Q: A valine lies on a strand of translation initiation factor IF-3, with nonpolar neighbors around it and arginines nearby. That patch is the site for a two-helix, 63-residue minibinder.

The target, from the Terrabacteria group: MCCSVPSHVERSAAIRDRLRINNRIRAREVRLIDENGAQVGIVPIRDALLMAEERGLDLVEVAPNAVPPVCRILDYGKFRYEQSKKEREARKNQKQVDVKQIRLEPKTDEHDLDVKAKQARRFLLDGDKVKFNLRFRGREIFHQEIGLEMLERMAEELRDVSVVEQRPTMEGRVLTLLLAPNQKARTQAQRERQQQAPRTPTQAKSQVSVPASDAAPDDQSDEEE

The starting binder: SKEEQEELYRELKEIQMEIMKEMIENLKNKGGEASEEQRKEIMEIRKDFMESLEKLREEIEAQ

The predicted pose of the binder on its target:
Amino acid sequence: MCCSVPSHVERSAAIRDRLRINNRIRAREVRLIDENGAQVGIVPIRDALLMAEERGLDLVEVAPNAVPPVCRILDYGKFRYEQSKKEREARKNQKQVDVKQIRLEPKTDEHDLDVKAKQARRFLLDGDKVKFNLRFRGREIFHQEIGLEMLERMAEELRDVSVVEQRPTMEGRVLTLLLAPNQKARTQAQRERQQQAPRTPTQAKSQVSVPASDAAPDDQSDEEE
Amino acid sequence: SKEEQEELYRELKEIQMEIMKEMIENLKNKGGEASEEQRKEIMEIRKDFMESLEKLREEIEAQ
Repeated sequence: MCCSVPSHVERSAAIRDRLRINNRIRAREVRLIDENGAQVGIVPIRDALLMAEERGLDLVEVAPNAVPPVCRILDYGKFRYEQSKKEREARKNQKQVDVKQIRLEPKTDEHDLDVKAKQARRFLLDGDKVKFNLRFRGREIFHQEIGLEMLERMAEELRDVSVVEQRPTMEGRVLTLLLAPNQKARTQAQRERQQQAPRTPTQAKSQVSVPASDAAPDDQSDEEE
Repeated sequence: SKEEQEELYRELKEIQMEIMKEMIENLKNKGGEASEEQRKEIMEIRKDFMESLEKLREEIEAQ
């Protein structure tokens, strides 16, 4: 809904915390890109607004610092919906990754280490990160190699379900190791409980996607047109 | 606020990336007939996009 008379609302000038759309655009001329990505050129703002209205779309200032500013005709409501959807999915993934702390001492014996390793394994399989905190007391600080060896053994023992996100790092008197869940191992463990015969597309996938470990633009697919 | 400016930065970056992708696809779809002027215009827009994001980043960090 385009309210044509916001004259009573006093707004701070030049607030750069919101996207400028339609009548919020202040430039007299803009470089216009139409809804198909075709460049229209530099046009008066009035003409750009009319073009957007004729198409039932919005005029969005996408590069406000350019001279002239660059504007694009697009459906802003649709863009906001798609962006909001992506953000909700990202938050769900972040919410699923908690950090559980497990405390150790240089003199923790093998039985207690096994118990804590099993506890860490359960956290990692649930999708949580595990932070081992190994605290040195008194003269123990002079034998940091014992703590390093202990944490490296924990990382190796949990290698099948985790990846090292932060190698052992000393902060004050605490040696910290951070492990993140290995998503591949979680999927594999779930399959082993339910399946004996593999039927996944994973076997076919090895022929299709293997060549590229790059971030290069993939304009080689079906772009012969 | 700084949080609102960070959200604006993210939104502008997303829009700019989508526009560049579309413009490059349109250029490829014209086959080899796209003019050198069209290629130059796309590169100028890319430069404007990058400069706009850099300036906004600087404004956010100057707070």

How do they meet?

A: The valine is target Val62. Binder Leu12, Ile15 and Ile19 reach it from the first helix, and Phe49 from the second. All structures and binding changes here are a model's predictions, not observations.

Q: Each round alters the running best, initially the starting binder. What does L12R do?

A: It is predicted to be strongly deleterious. Binder Leu12 rests against target Leu19, Val62 and Pro64, whereas the arginine variant cannot be placed reliably. This greasy spot probably accommodates a long, charged side chain badly.

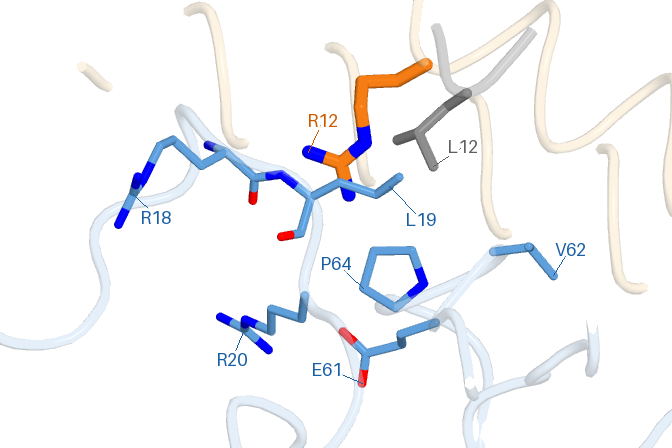
L12R overlaid on the earlier pose near target Leu19, Val62 and Pro64, with the old side chain gray, the new one orange and target residues blue. Each close-up shows one of several predicted models, with close polar atoms joined by dashes; the text follows the consensus of the predictions, so the two can differ.

Q: And F49H, on the second helix?

A: Predicted affinity is much lower. Binder Phe49 covers target Val62, Ala63 and Val70, and with histidine no dependable binding arrangement emerges. A ring alone seems insufficient, perhaps because histidine's polar nitrogens lack partners on this surface.

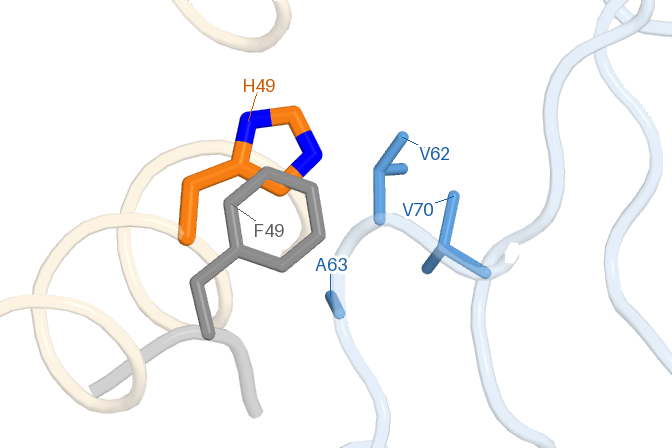
F49H with target Val62, Ala63 and Val70.

Q: What about D48F+E59G?

A: The pair is predicted to be neutral and is not kept. Binder Asp48 touches target Ala66, and phenylalanine extends that contact to Arg31 and Val70. Binder position 59 makes no lasting contact with either side chain. The broader packing brings no net gain.

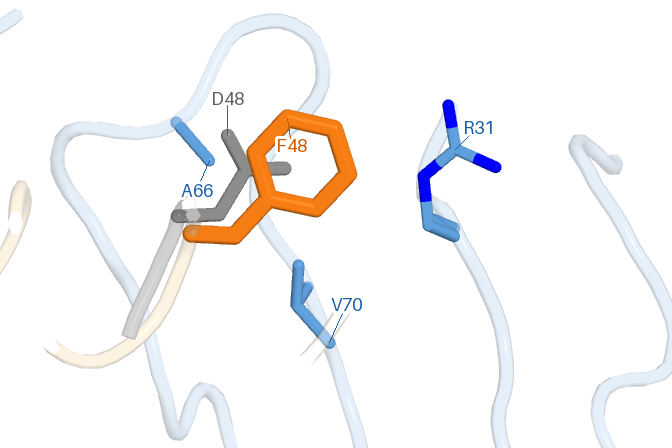
D48F with target Arg31, Ala66 and Val70.

Q: How does E11L fare?

A: Predicted affinity is about the same, so glutamate stays. Leucine keeps the contact with target Leu19 but gives up the hydrogen bond to Tyr76, and binder Glu4 loses touch with target Asp17. That hydrogen bond appears dispensable.

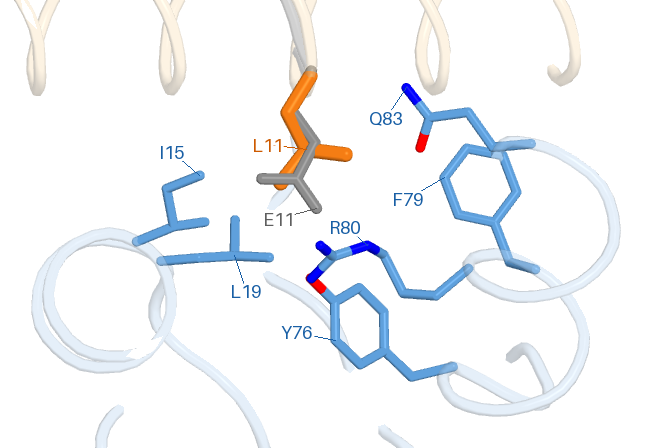
E11L, with the old binder overlaid on the new pose, near target Leu19, Tyr76 and Phe79.

Q: And Q5L+E18K?

A: This is predicted to be neutral and is set aside. Binder Gln5 grazes target Arg16 and Asp17, while leucine holds no regular contact. Binder position 18 trades a light touch on target Phe79 and Lys86 for one on Glu82. Both positions look peripheral.

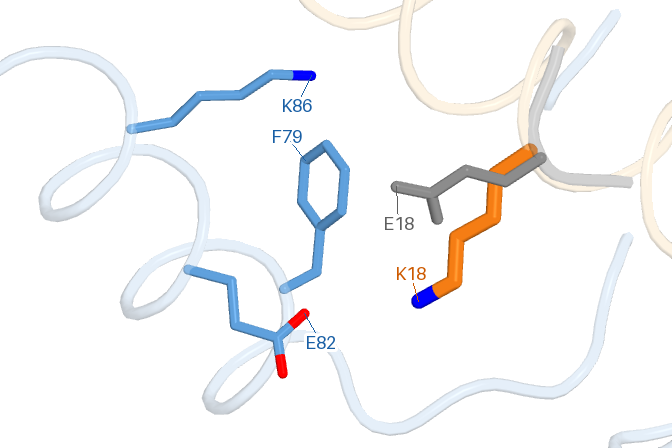
E18K with target Phe79, Glu82 and Lys86.

Q: What happens with E44W?

A: Predicted binding is essentially unchanged, and the running best stands. Binder Glu44 only brushes target Arg31. The pose shifts with tryptophan, but the large ring finds no consistent partner, so its nonpolar surface apparently goes unused.

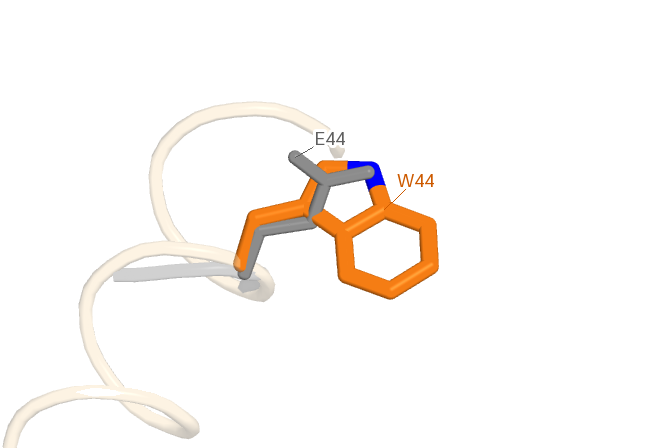
E44W, with the old binder overlaid on the new pose and no target residue near enough to draw.

Q: What of S52K?

A: It is predicted to impair binding severely. Binder Ser52 sits against target Ala63, and the lysine variant has no trustworthy pose. The second helix passes close to a target loop here, likely leaving too little room for a long, charged side chain.

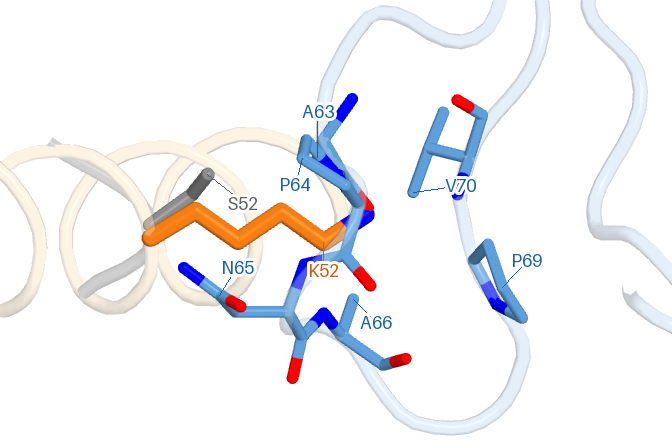
S52K overlaid on the earlier pose near target Ala63, Pro64, Asn65 and Ala66.

Q: And Q5K?

A: It is predicted to be neutral and is not adopted. Lysine lies against target Asp17, which glutamine only skims. The charges are complementary, but no salt bridge appears, and water may weaken the attraction at this edge.

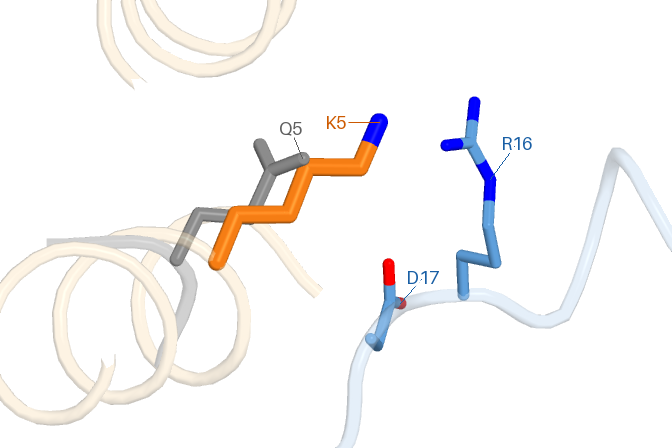
Q5K with target Arg16 and Asp17.

Q: What does I15L do?

A: It is predicted to be beneficial and becomes the running best. Binder Leu15 touches target Leu19, Val62 and Phe79, just as isoleucine does, so the contacts do not explain the gain. Leucine branches farther from the backbone, which may fit this hollow better, and it generally favors a helix more.

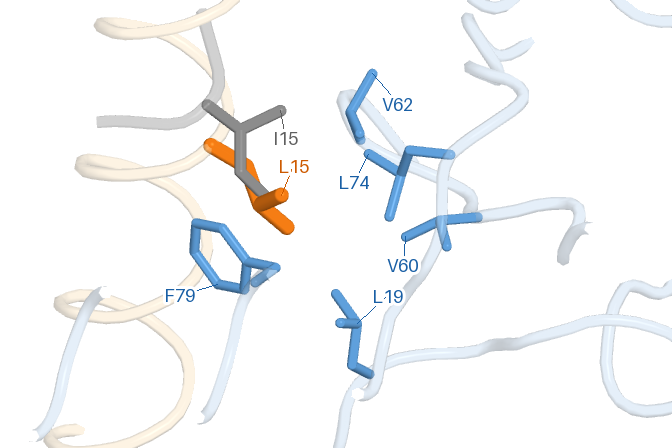
I15L with target Leu19, Val60, Val62, Leu74 and Phe79.

Q: With Leu15 in the binder, how does E22Y fare?

A: It is a much poorer predicted binder. Binder Glu22 forms a salt bridge with target Arg72, while tyrosine lies against Asn36 and Gly37 instead. Binder Glu4 gains a salt bridge to target Arg18, which evidently does not compensate. The inference is that Arg72 needs an acidic partner.

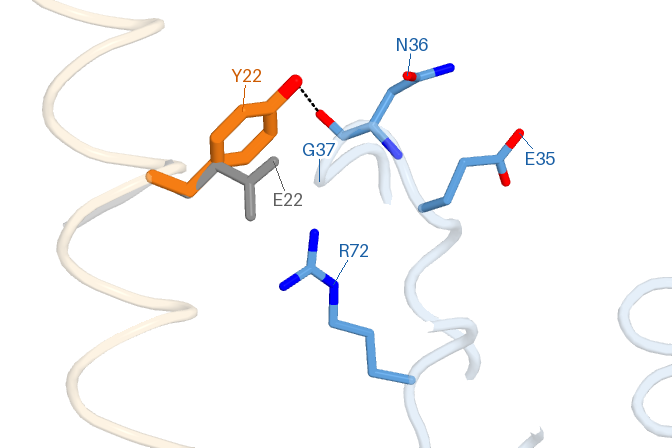
E22Y, with the old binder overlaid on the new pose, near target Asn36, Gly37 and Arg72.

Q: And L12Y+F49K?

A: Predicted affinity is far lower. Both binder positions leave the patch around target Val62 as the binder takes a different pose, with tyrosine against target Gly77, Lys78 and Tyr81 and lysine pairing with Asp75. The blame cannot be divided, but the result fits both positions needing their original nonpolar packing.

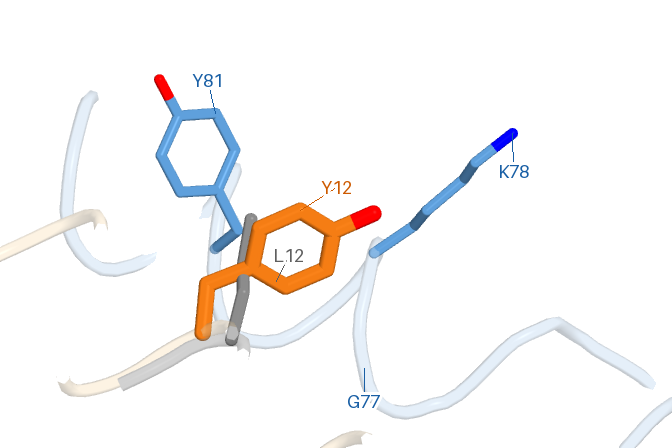
L12Y, with the old binder overlaid on the new pose, near target Gly77, Lys78 and Tyr81.

Q: What about E22Q+M23E?

A: Together they are predicted to be highly deleterious, and the binder's placement becomes uncertain. Glutamine removes the charge that pairs with target Arg72, while glutamate adds one where binder Met23 lightly touches target Ile33 and Gly37. Either could be responsible.

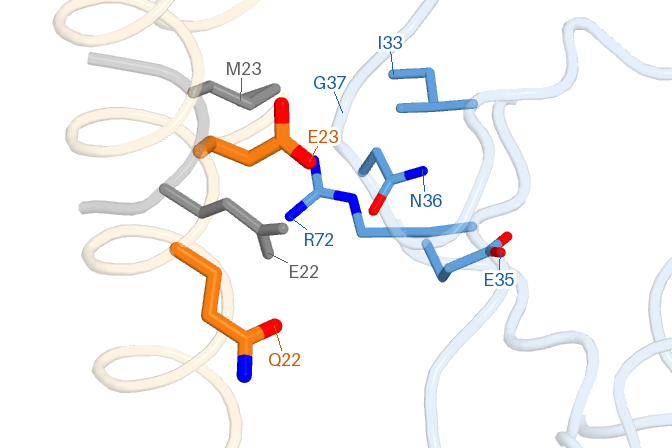
E22Q and M23E with target Ile33, Gly37 and Arg72.

Q: How does D48S compare?

A: It is predicted to be neutral, so aspartate remains. The contact with target Ala66 gives way to faint ones with Ala63, Ala66 and Val70. The binder seems not to depend on a negative charge here.

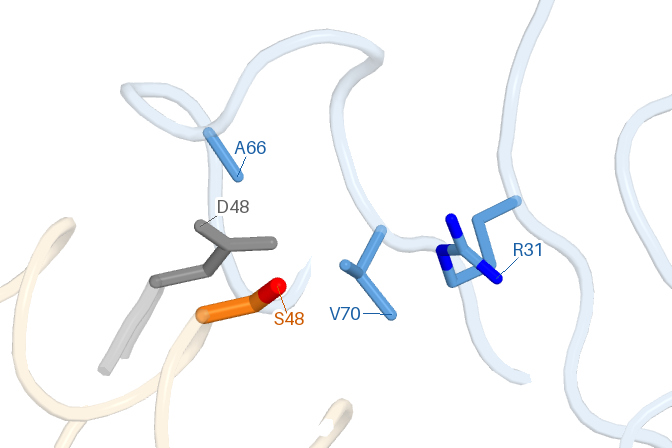
D48S with target Arg31, Ala66 and Val70.

Q: And E11D+I19L?

A: Predicted affinity hardly moves, and neither is kept. In the running best, binder Glu11 has a salt bridge to target Arg80. Aspartate preserves it, losing target Tyr76 and touching Phe79. At binder position 19, leucine stays against target Arg72 but exchanges Val62 for Ile33. Both substitutions conserve the chemistry, which may be why the pair is tolerated.

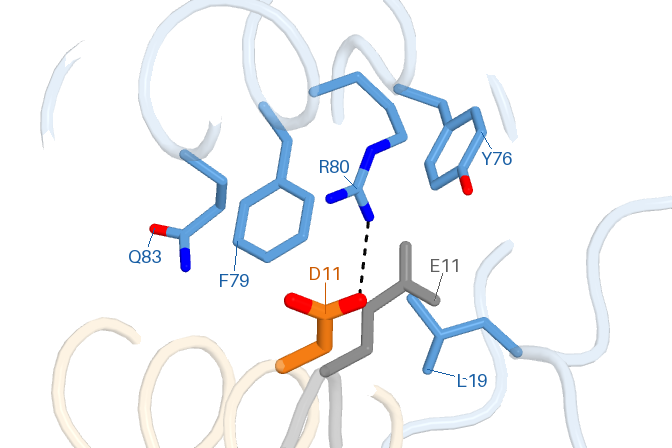
E11D with target Leu19, Tyr76, Phe79 and Arg80.

Q: What does I19D+E59Y do?

A: The pair is predicted to impair binding greatly, and the pose changes. Binder position 19 leaves target Val62 and Arg72, its aspartate pairing with Arg18 and Arg80. Binder position 59, previously free, puts tyrosine against target Lys78, Tyr81 and Glu82, with a hydrogen bond to the last. A charge replacing nonpolar packing is a plausible cause, though neither substitution is tested alone.

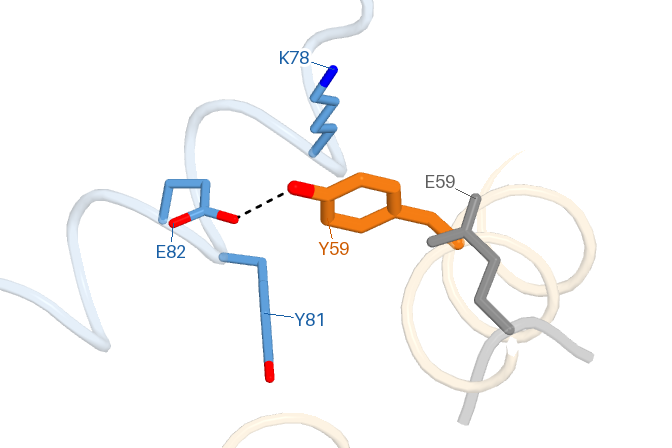
E59Y, with the old binder overlaid on the new pose, near target Lys78, Tyr81 and Glu82.

Q: What about L8I?

A: It is predicted to be neutral and is not carried forward. Binder Leu8 lies along target Arg16, Arg18 and Leu19, whereas isoleucine touches Asp17 and Arg18. Binder Leu15 loses target Leu19, while binder Ile19 gains target Ile33. This loop seems to accept either shape.

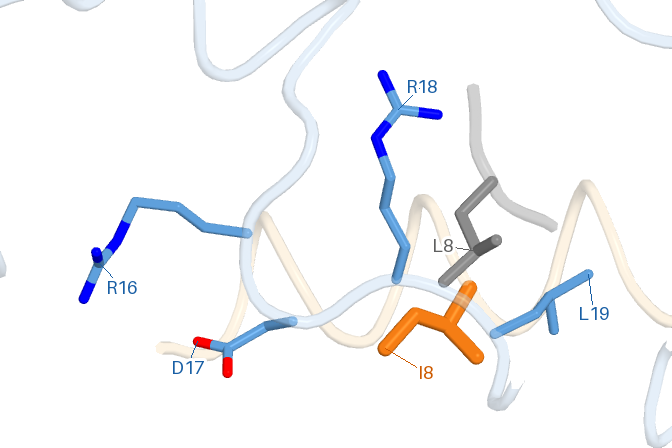
L8I with target Arg16, Asp17, Arg18 and Leu19.

Q: And D48F by itself?

A: It is a far poorer predicted binder. Where aspartate touches target Ala66, phenylalanine leaves the complex without a convincing pose. Yet D48F+E59G is predicted to be neutral, so bulk alone is no explanation. This variant has Leu15 and lacks Gly59, and the contacts do not reveal whether either difference matters.

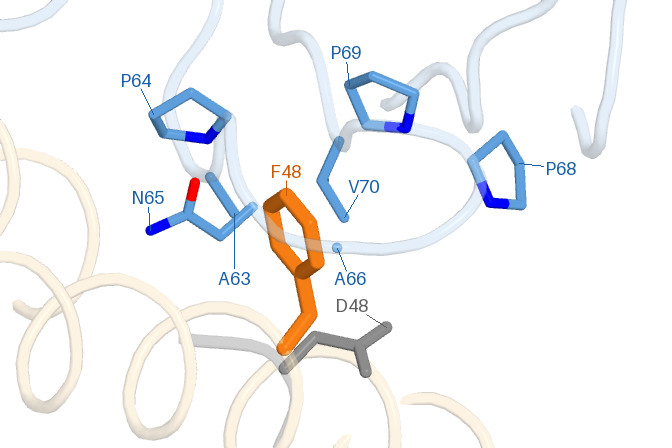
D48F overlaid on the earlier pose near target Asn65, Ala66 and Val70.

Q: How does E22D+E41G fare?

A: It is predicted to improve binding and becomes the running best. Binder Asp22 keeps the salt bridge to target Arg72 and also packs against it. Glycine gives up binder Glu41's hydrogen bond to target Gln39. Binder Ile19 and Met23 both settle against target Ile33, while binder Leu12 loses target Pro64. Shorter side chains may let the helices sit more snugly, but neither substitution can be credited alone.

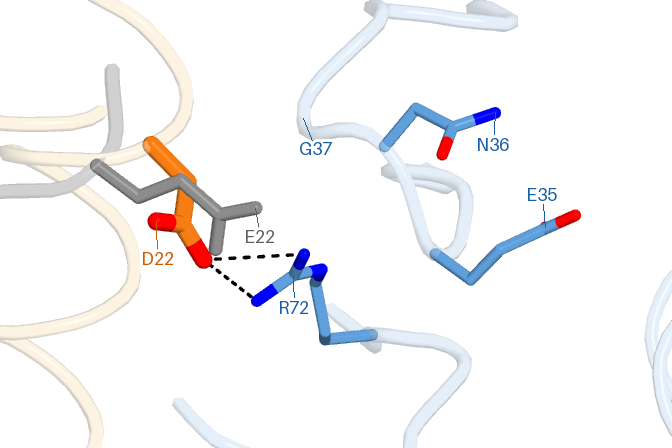
E22D with target Glu35, Asn36, Gly37 and Arg72.

Q: Which design is best overall?

A: The one carrying I15L+E22D+E41G. Its predicted affinity is far higher than the starting binder's, and its interface is modelled with confidence.

Its sequence: SKEEQEELYRELKELQMEIMKDMIENLKNKGGEASEEQRKGIMEIRKDFMESLEKLREEIEAQ

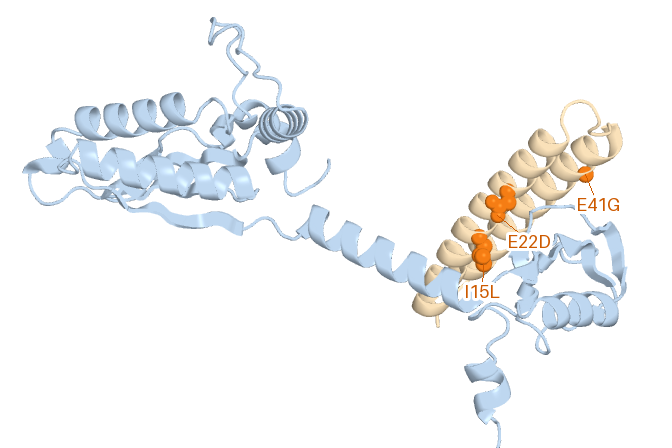
The final complex, with the target pale blue, the binder pale orange and side chains that differ from the start as orange spheres.

Q: So what does this target want from a binder?

A: The predictions favor nonpolar cover over target Leu19, Val62, Val70 and Phe79, supplied by binder Leu12, Leu15, Ile19 and Phe49, with leucine preferred to isoleucine at 15. Binder Met23 and Ile45 extend that cover to target Ile33. They also favor an acid at binder position 22 facing target Arg72, aspartate alongside Gly41 in the best design, and a small side chain such as serine at 52, against target Ala63.

Binder positions 5, 8, 11, 18 and 44 tolerate the substitutions tried, without predicted gain. Position 48 accepts serine, but phenylalanine is risky. The predictions argue against charged or polar groups in the nonpolar center, a long side chain at 52, and giving up the acid that pairs with target Arg72.